Side-chain changes in a minibinder against a bacterial four-helix bundle protein

The starting design is a 70-residue minibinder that lays two helices and their connecting loop against its target, a bacterial four-helix bundle protein. None of these binders was made or tested; all structures and binding effects are predictions.

Target sequence: MKEQKFRKLDVWNKAMDFVEEVYEVTNKFPPKEMYGLTSQLRRSAISIAMNIAEGSGSGSDAEFNRFLNISLRSSYEVMCGIELARRLEYCNESQVDNLLKKCDELSAMISGLKKKLKADS

Starting binder: SESERLEARKAEQKAEALTRFFERGKAAGSANFPAFVRDLKGIVEEALRRVPPERAPGAYEFLRRLEREL

Co-folded model of the target and the binder:
Amino acid sequence: MKEQKFRKLDVWNKAMDFVEEVYEVTNKFPPKEMYGLTSQLRRSAISIAMNIAEGSGSGSDAEFNRFLNISLRSSYEVMCGIELARRLEYCNESQVDNLLKKCDELSAMISGLKKKLKADS
Amino acid sequence: SESERLEARKAEQKAEALTRFFERGKAAGSANFPAFVRDLKGIVEEALRRVPPERAPGAYEFLRRLEREL
Repeated sequence: MKEQKFRKLDVWNKAMDFVEEVYEVTNKFPPKEMYGLTSQLRRSAISIAMNIAEGSGSGSDAEFNRFLNISLRSSYEVMCGIELARRLEYCNESQVDNLLKKCDELSAMISGLKKKLKADS
Repeated sequence: SESERLEARKAEQKAEALTRFFERGKAAGSANFPAFVRDLKGIVEEALRRVPPERAPGAYEFLRRLEREL
């Protein structure tokens, strides 16, 4: 299947929106987390979007799929960090539910794209 | 060497991907843009750890763009 810039840009744009939300939520975290949970969440969120973009420029569907695996793993890391933030009371339930819902949506889009690439290869 | 060429290619690809992030973040005008730029800079610096400028000129140029934003 030929890479379509539009589809890759849609999931990438949603990943970028999610990154921005992670920054907004983590701005409220205690300063002591600057190099801990805050940094881990922000880097994992960036990794979701970065690997979509990096894979979209690859020369093959197989290589694109490999990058999407990394994006998917990064989304699970973000979910874990959000759960930890809830337990540490850095986020309220409304913030957690919103972030987890959006992260689930991204994961579903990434998984769907992975399945499409495998079906076409 | 093969290892050095591979690392340089990875750094160039990463910088290209992150340039799109940078440009979107800059256009959005978010209050979080400086923190975002610092995180992008860290990612690029790590990718260039063993890569001289002549092997990854695009990545080094992007790093300097990030530095100018800070």

On the binder's first helix, Phe21 sits among the target's Trp12, Met16, Ile46, Ala49 and Met50. Binder Lys14 and Leu18 also touch that Met50, while binder Ala17 and Arg20 meet target Glu54 and Trp12, respectively. Binder Arg24 lies across target Trp12 and Met16, hydrogen bonding to Asn13 and forming a salt bridge with Asp17. Further along, binder Asn32, Phe36 and Asp39 gather around target Tyr23, and binder Phe36, Leu40 and Ile43 cover target Ile46.

Every change is made in the binder, and each variant is compared with its parent, the best design up to that point.

Were the binder to carry R24L and D39V, how would it fare against the starting design? Likely far worse, with no reliable placement on the target. Leucine cannot replace the arginine's bonds to target Asn13 and Asp17, nor valine the aspartate's hydrogen bond to target Tyr23. Either loss could be responsible.

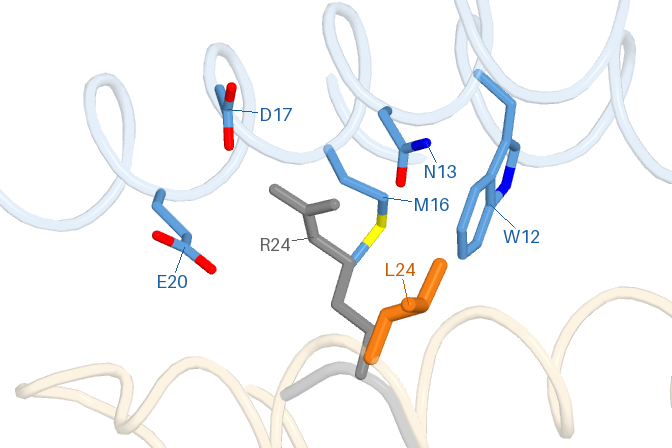
R24L is overlaid on the parent's pose near target Asn13 and Asp17, with the old side chain gray, the new one orange and target residues blue. Dashes in these pictures mark polar contacts in a single prediction; a bond that most other predictions lack is treated as absent in the text.

Do A17V and R20Y weaken the interaction? No, it is predicted to tighten, and this variant becomes the parent. Valine keeps the contact with target Glu54 and adds Ala53. Tyrosine retains target Trp12 while reaching Phe6 and Arg7, hydrogen bonding to the latter. A ring with a hydroxyl plausibly suits this partly aromatic, partly polar patch, although the two changes' effects are not separated here.

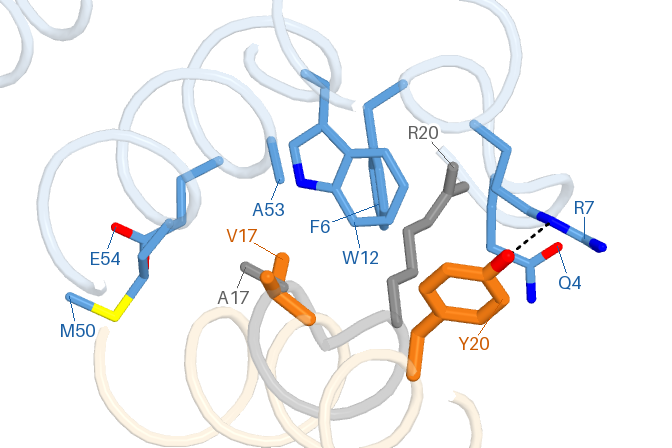
R20Y and A17V are shown with target Phe6, Arg7, Trp12, Ala53 and Glu54.

Does the variant with F21D and R24S outperform the parent? No, it is predicted to underperform badly, and its position becomes uncertain. Aspartate would bring a charge into the hydrophobic patch of target Trp12, Met16, Ala49 and Met50, while serine gives up the salt bridge to target Asp17.

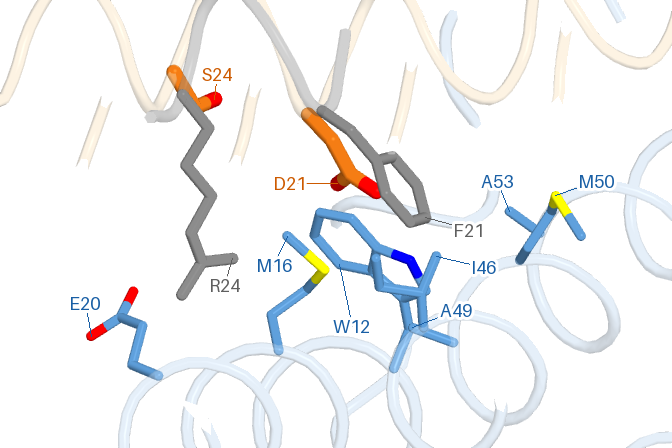
F21D and R24S are overlaid on the parent's pose beside target Trp12, Met16 and Met50.

How would the binder fare with F21I alone? Likely far worse, with no convincing bound arrangement. Hydrophobic character is apparently not enough: isoleucine branches close to the backbone and may fit poorly where the ring lies among target Trp12, Met16 and Met50.

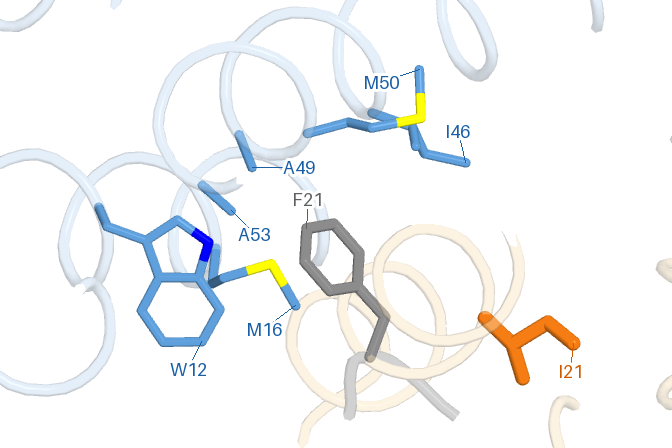
F21I is overlaid on the parent's pose among target Trp12, Met16, Ala49 and Met50.

Do N32R and F36I weaken the interaction? Yes, the predicted loss is large, and no dependable pose emerges. In the parent, the asparagine touches target Tyr23 and hydrogen bonds to Asn27, and the phenylalanine spans target Tyr23 and Ile46. A long charged residue and a smaller hydrophobe could each upset that arrangement.

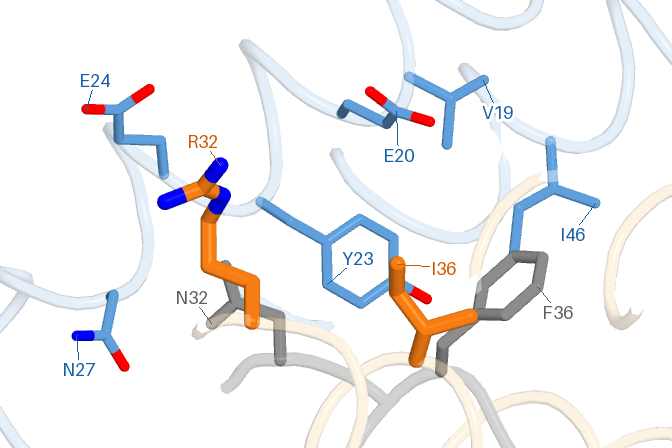
N32R and F36I appear with target Tyr23, Asn27 and Ile46.

Does the I43D variant outperform the parent? No, it is expected to bind far worse and cannot be placed with confidence. The parent's isoleucine rests against target Ile46 and Met50, nonpolar neighbors that would probably do little to repay a carboxylate for shedding its water.

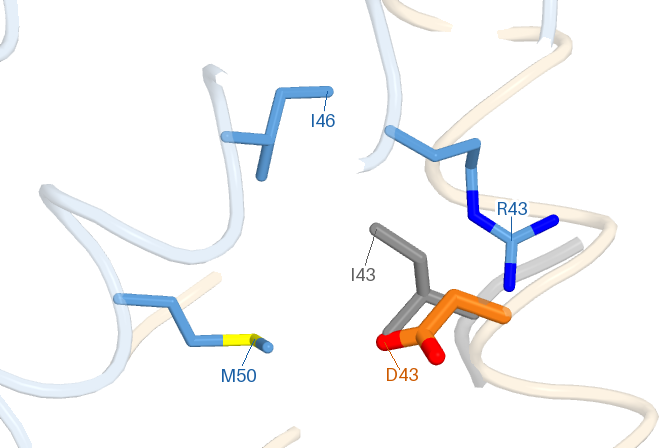
I43D is overlaid on the parent's pose near target Arg43, Ile46 and Met50.

Were the binder to carry K14Q and F36I, how would it compare? Likely worse than the parent. Glutamine still touches target Glu54 but loses the lysine's salt bridge to it and the contact with target Met50. Isoleucine keeps target Tyr23 but no longer reaches Ile46. Both losses may contribute.

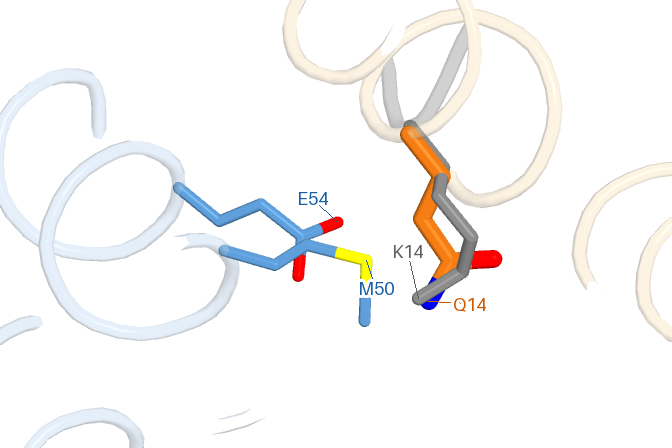
K14Q is shown beside target Met50 and Glu54.

Do F21Y and A35V weaken the interaction? Yes, severely in the prediction, which leaves the binder's placement unsettled. Tyrosine would add a hydroxyl to the nonpolar patch around target Ala49 and Met50, and valine might crowd target Tyr23, which the alanine already touches.

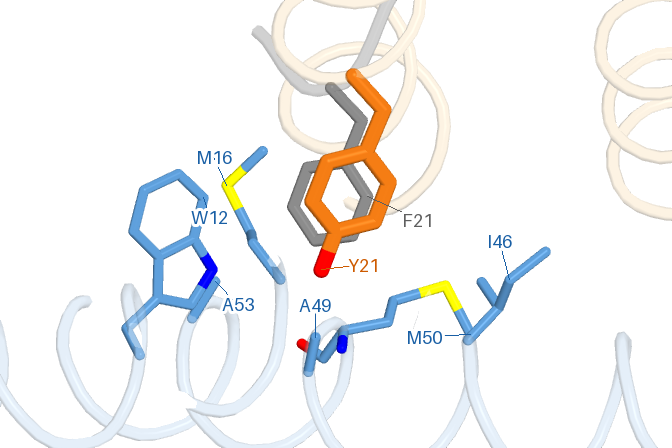
F21Y appears among target Trp12, Met16, Ala49 and Met50.

Does the variant with L40P and E46D outperform the parent? No, its computed binding is far poorer, without a trustworthy pose. The parent's leucine only grazes target Ile46, and its glutamate has no lasting target contact, so lost contacts explain little. Proline may disrupt the binder's second helix, and aspartate also favors helices less than glutamate does.

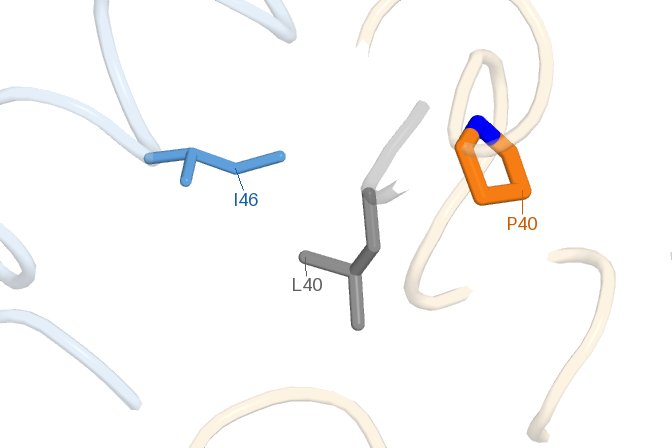
L40P is overlaid on the parent's pose next to target Ile46.

How would the binder fare with N32F? Likely better than the parent, and the change is carried forward. This loop residue gives up its hydrogen bond to target Asn27 and lies against target Glu20 and Tyr23. The ring's broader surface seems to outweigh the lost bond.

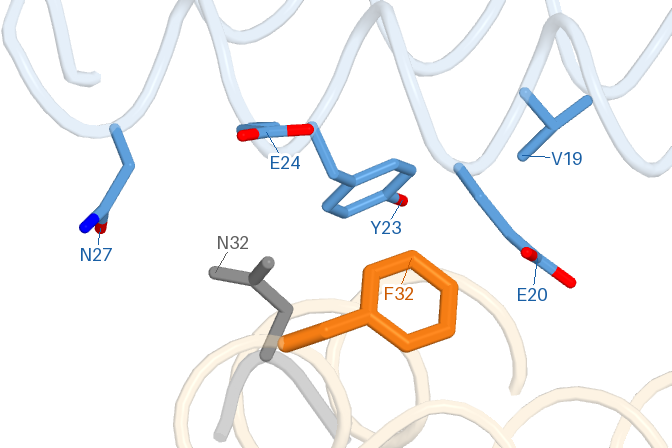
N32F is shown with target Glu20, Tyr23 and Asn27.

Do Y20L and R24F weaken the interaction? Yes, it is predicted to weaken greatly. Leucine still touches target Gln4 and Phe6, but loses Arg7 and the hydrogen bond that this parent's tyrosine makes to Gln4. Phenylalanine meets target Met16 and Glu20 without the arginine's hydrogen bond to Asn13 or salt bridges to Asp17 and Glu20. Nonpolar contact appears a poor substitute for these polar links.

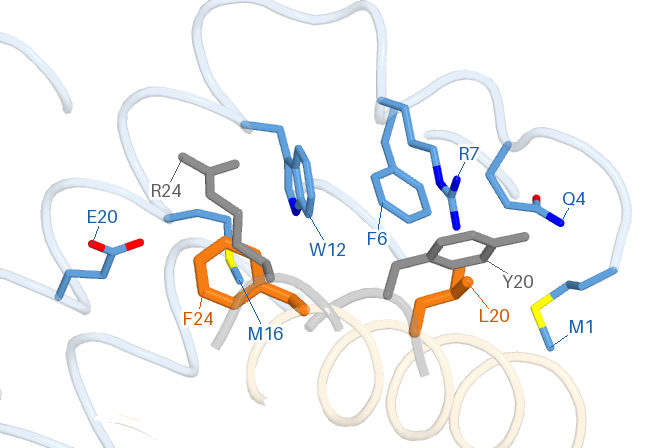
Y20L and R24F appear with target Gln4, Phe6, Arg7, Met16 and Glu20.

Does the variant with F21L and G25M outperform the parent? Yes, it is predicted to, and it becomes the new parent. Leucine keeps target Trp12, Met16 and Met50, though not Ala49; branching farther from the backbone may let it fit better than isoleucine. Methionine reaches target Val19 and Glu20 from a site where glycine has no steady partner, and binder Ser30 gains a hydrogen bond to that Glu20. Neither change can take sole credit.

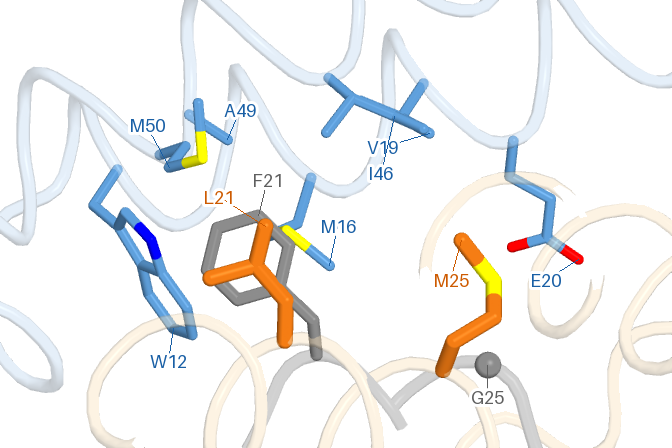
F21L and G25M are shown with target Trp12, Met16, Val19, Glu20 and Met50.

Were the binder to carry L18Y and M25Q, how would it fare? Likely far worse. Tyrosine touches target Met50 as leucine does, while glutamine keeps target Glu20 but loses Val19. Binder Leu21 also loses target Trp12, and binder Arg24 its hydrogen bond to target Asn13. The tyrosine's bulk or the glutamine's polarity may shift the first helix.

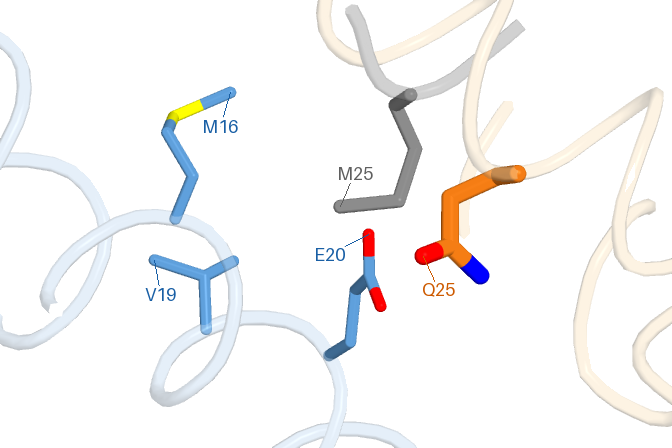
M25Q appears beside target Met16, Val19 and Glu20.

Does A28L weaken the interaction? No, predicted binding is essentially unaffected, and the parent stays. Alanine just brushes target Glu20, and leucine only skims target Met16, Asp17 and Glu20, suggesting a position too peripheral for the extra bulk to help.

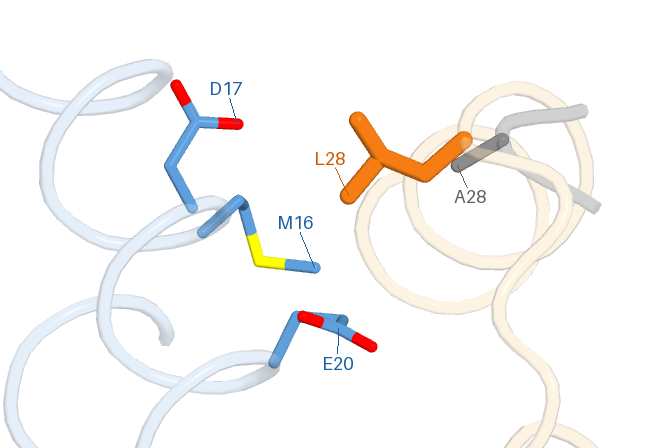
A28L is shown near target Met16, Asp17 and Glu20.

Does the variant with M25G and F32D outperform the parent? No, it is expected to underperform. Glycine gives up target Val19 and Glu20, and aspartate trades the ring's contacts with target Tyr23, Glu24 and Asn27 for a salt bridge to Arg42. The new charge pairing apparently cannot offset the combined loss of packing.

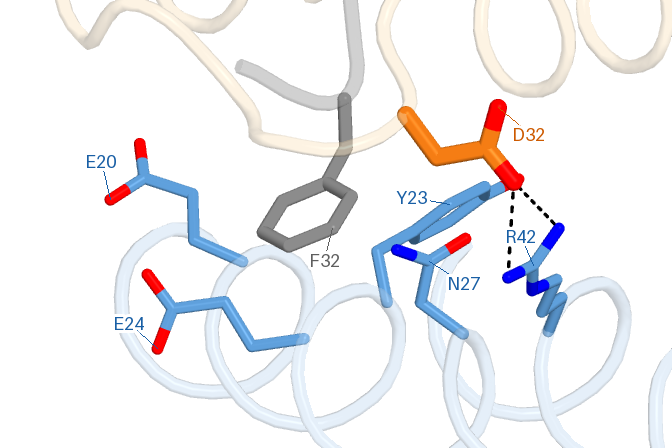
F32D appears with target Tyr23, Glu24, Asn27 and Arg42.

How would the binder fare with L21M and F32Y? Likely on par with the parent, which is retained. Methionine keeps target Met16 and Met50 and exchanges Trp12 for Ala49, while tyrosine meets the same target residues as phenylalanine. Both seem to preserve the local chemistry, though opposing effects could be canceling.

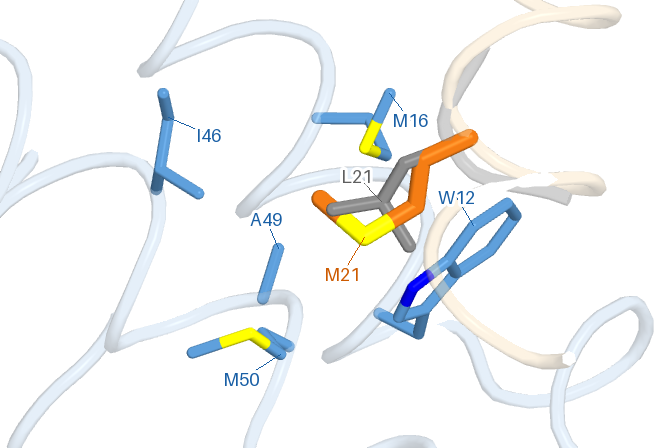
L21M is shown among target Trp12, Met16, Ala49 and Met50.

Does F32V weaken the interaction? No, the modeled interaction is about the same, and the parent is kept. Valine loses target Asn27 but still lies against Tyr23 and Glu24, suggesting that nonpolar contact here does not require a ring.

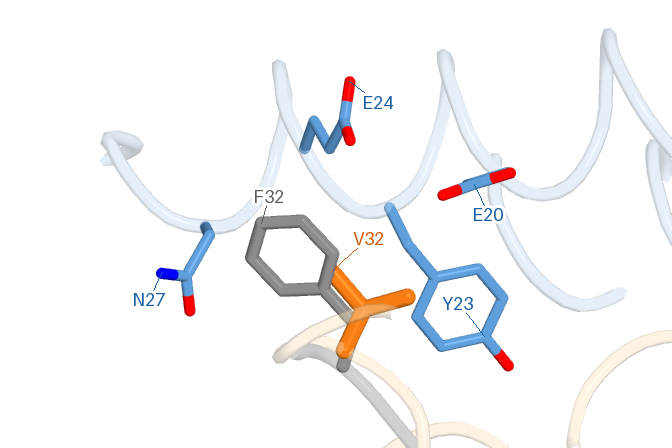
F32V appears beside target Tyr23, Glu24 and Asn27.

Does the V17A variant outperform the parent? Yes, it is predicted to bind better, and the change is kept. The restored alanine holds target Ala53 and Glu54 but loses Met50, while binder Leu21 gains target Ala49. A smaller, helix-favoring residue may let the helix settle more comfortably. This hints that R20Y drove the earlier gain alongside A17V, though the surroundings have since changed.

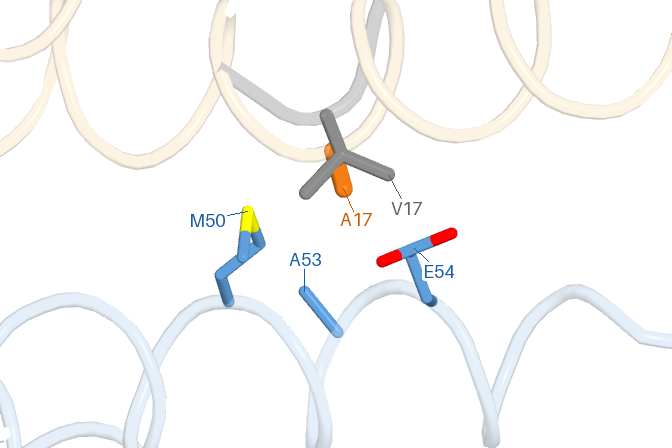
V17A is shown with target Met50, Ala53 and Glu54.

This last variant is the best overall. It differs from the start by R20Y, F21L, G25M and N32F, has a confidently modeled interface, and is predicted to bind far better than the starting design.

Final binder: SESERLEARKAEQKAEALTYLFERMKAAGSAFFPAFVRDLKGIVEEALRRVPPERAPGAYEFLRRLEREL

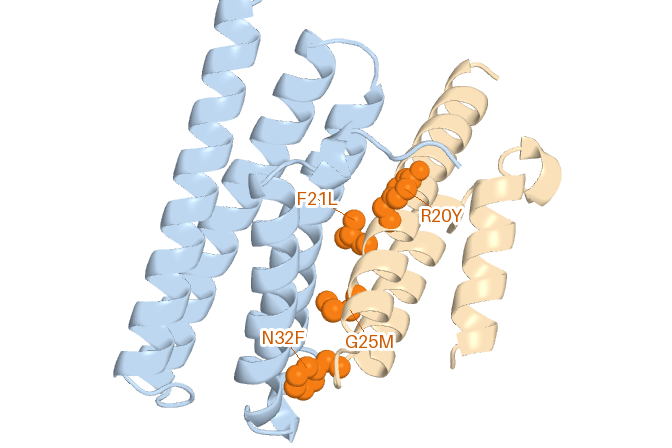
The final complex shows the target in pale blue and the binder in pale orange, with side chains that differ from the start as orange spheres.

Against this target, the predictions favor a hydrophobic center bordered by polar links. On the binder's first helix, that means leucine or perhaps methionine at position 21, facing target Met16 and Met50, together with methionine at 25 reaching target Val19 and a small alanine at 17. Around them, the favored designs keep binder Tyr20 against target Phe6 and Arg7, and binder Arg24 bonded to target Asn13 and Asp17. In the loop, position 32 suits phenylalanine or valine against target Tyr23. On the second helix, binder Phe36 and Ile43 cover target Ile46, and binder Asp39 hydrogen bonds to target Tyr23.

The predictions argue most directly against isoleucine at binder position 21 and aspartate at 43. With less certainty, because the changes come in pairs, they also disfavor polar groups at 21, replacing Arg24, a charge at 32, shrinking Phe36 and placing proline in the second helix.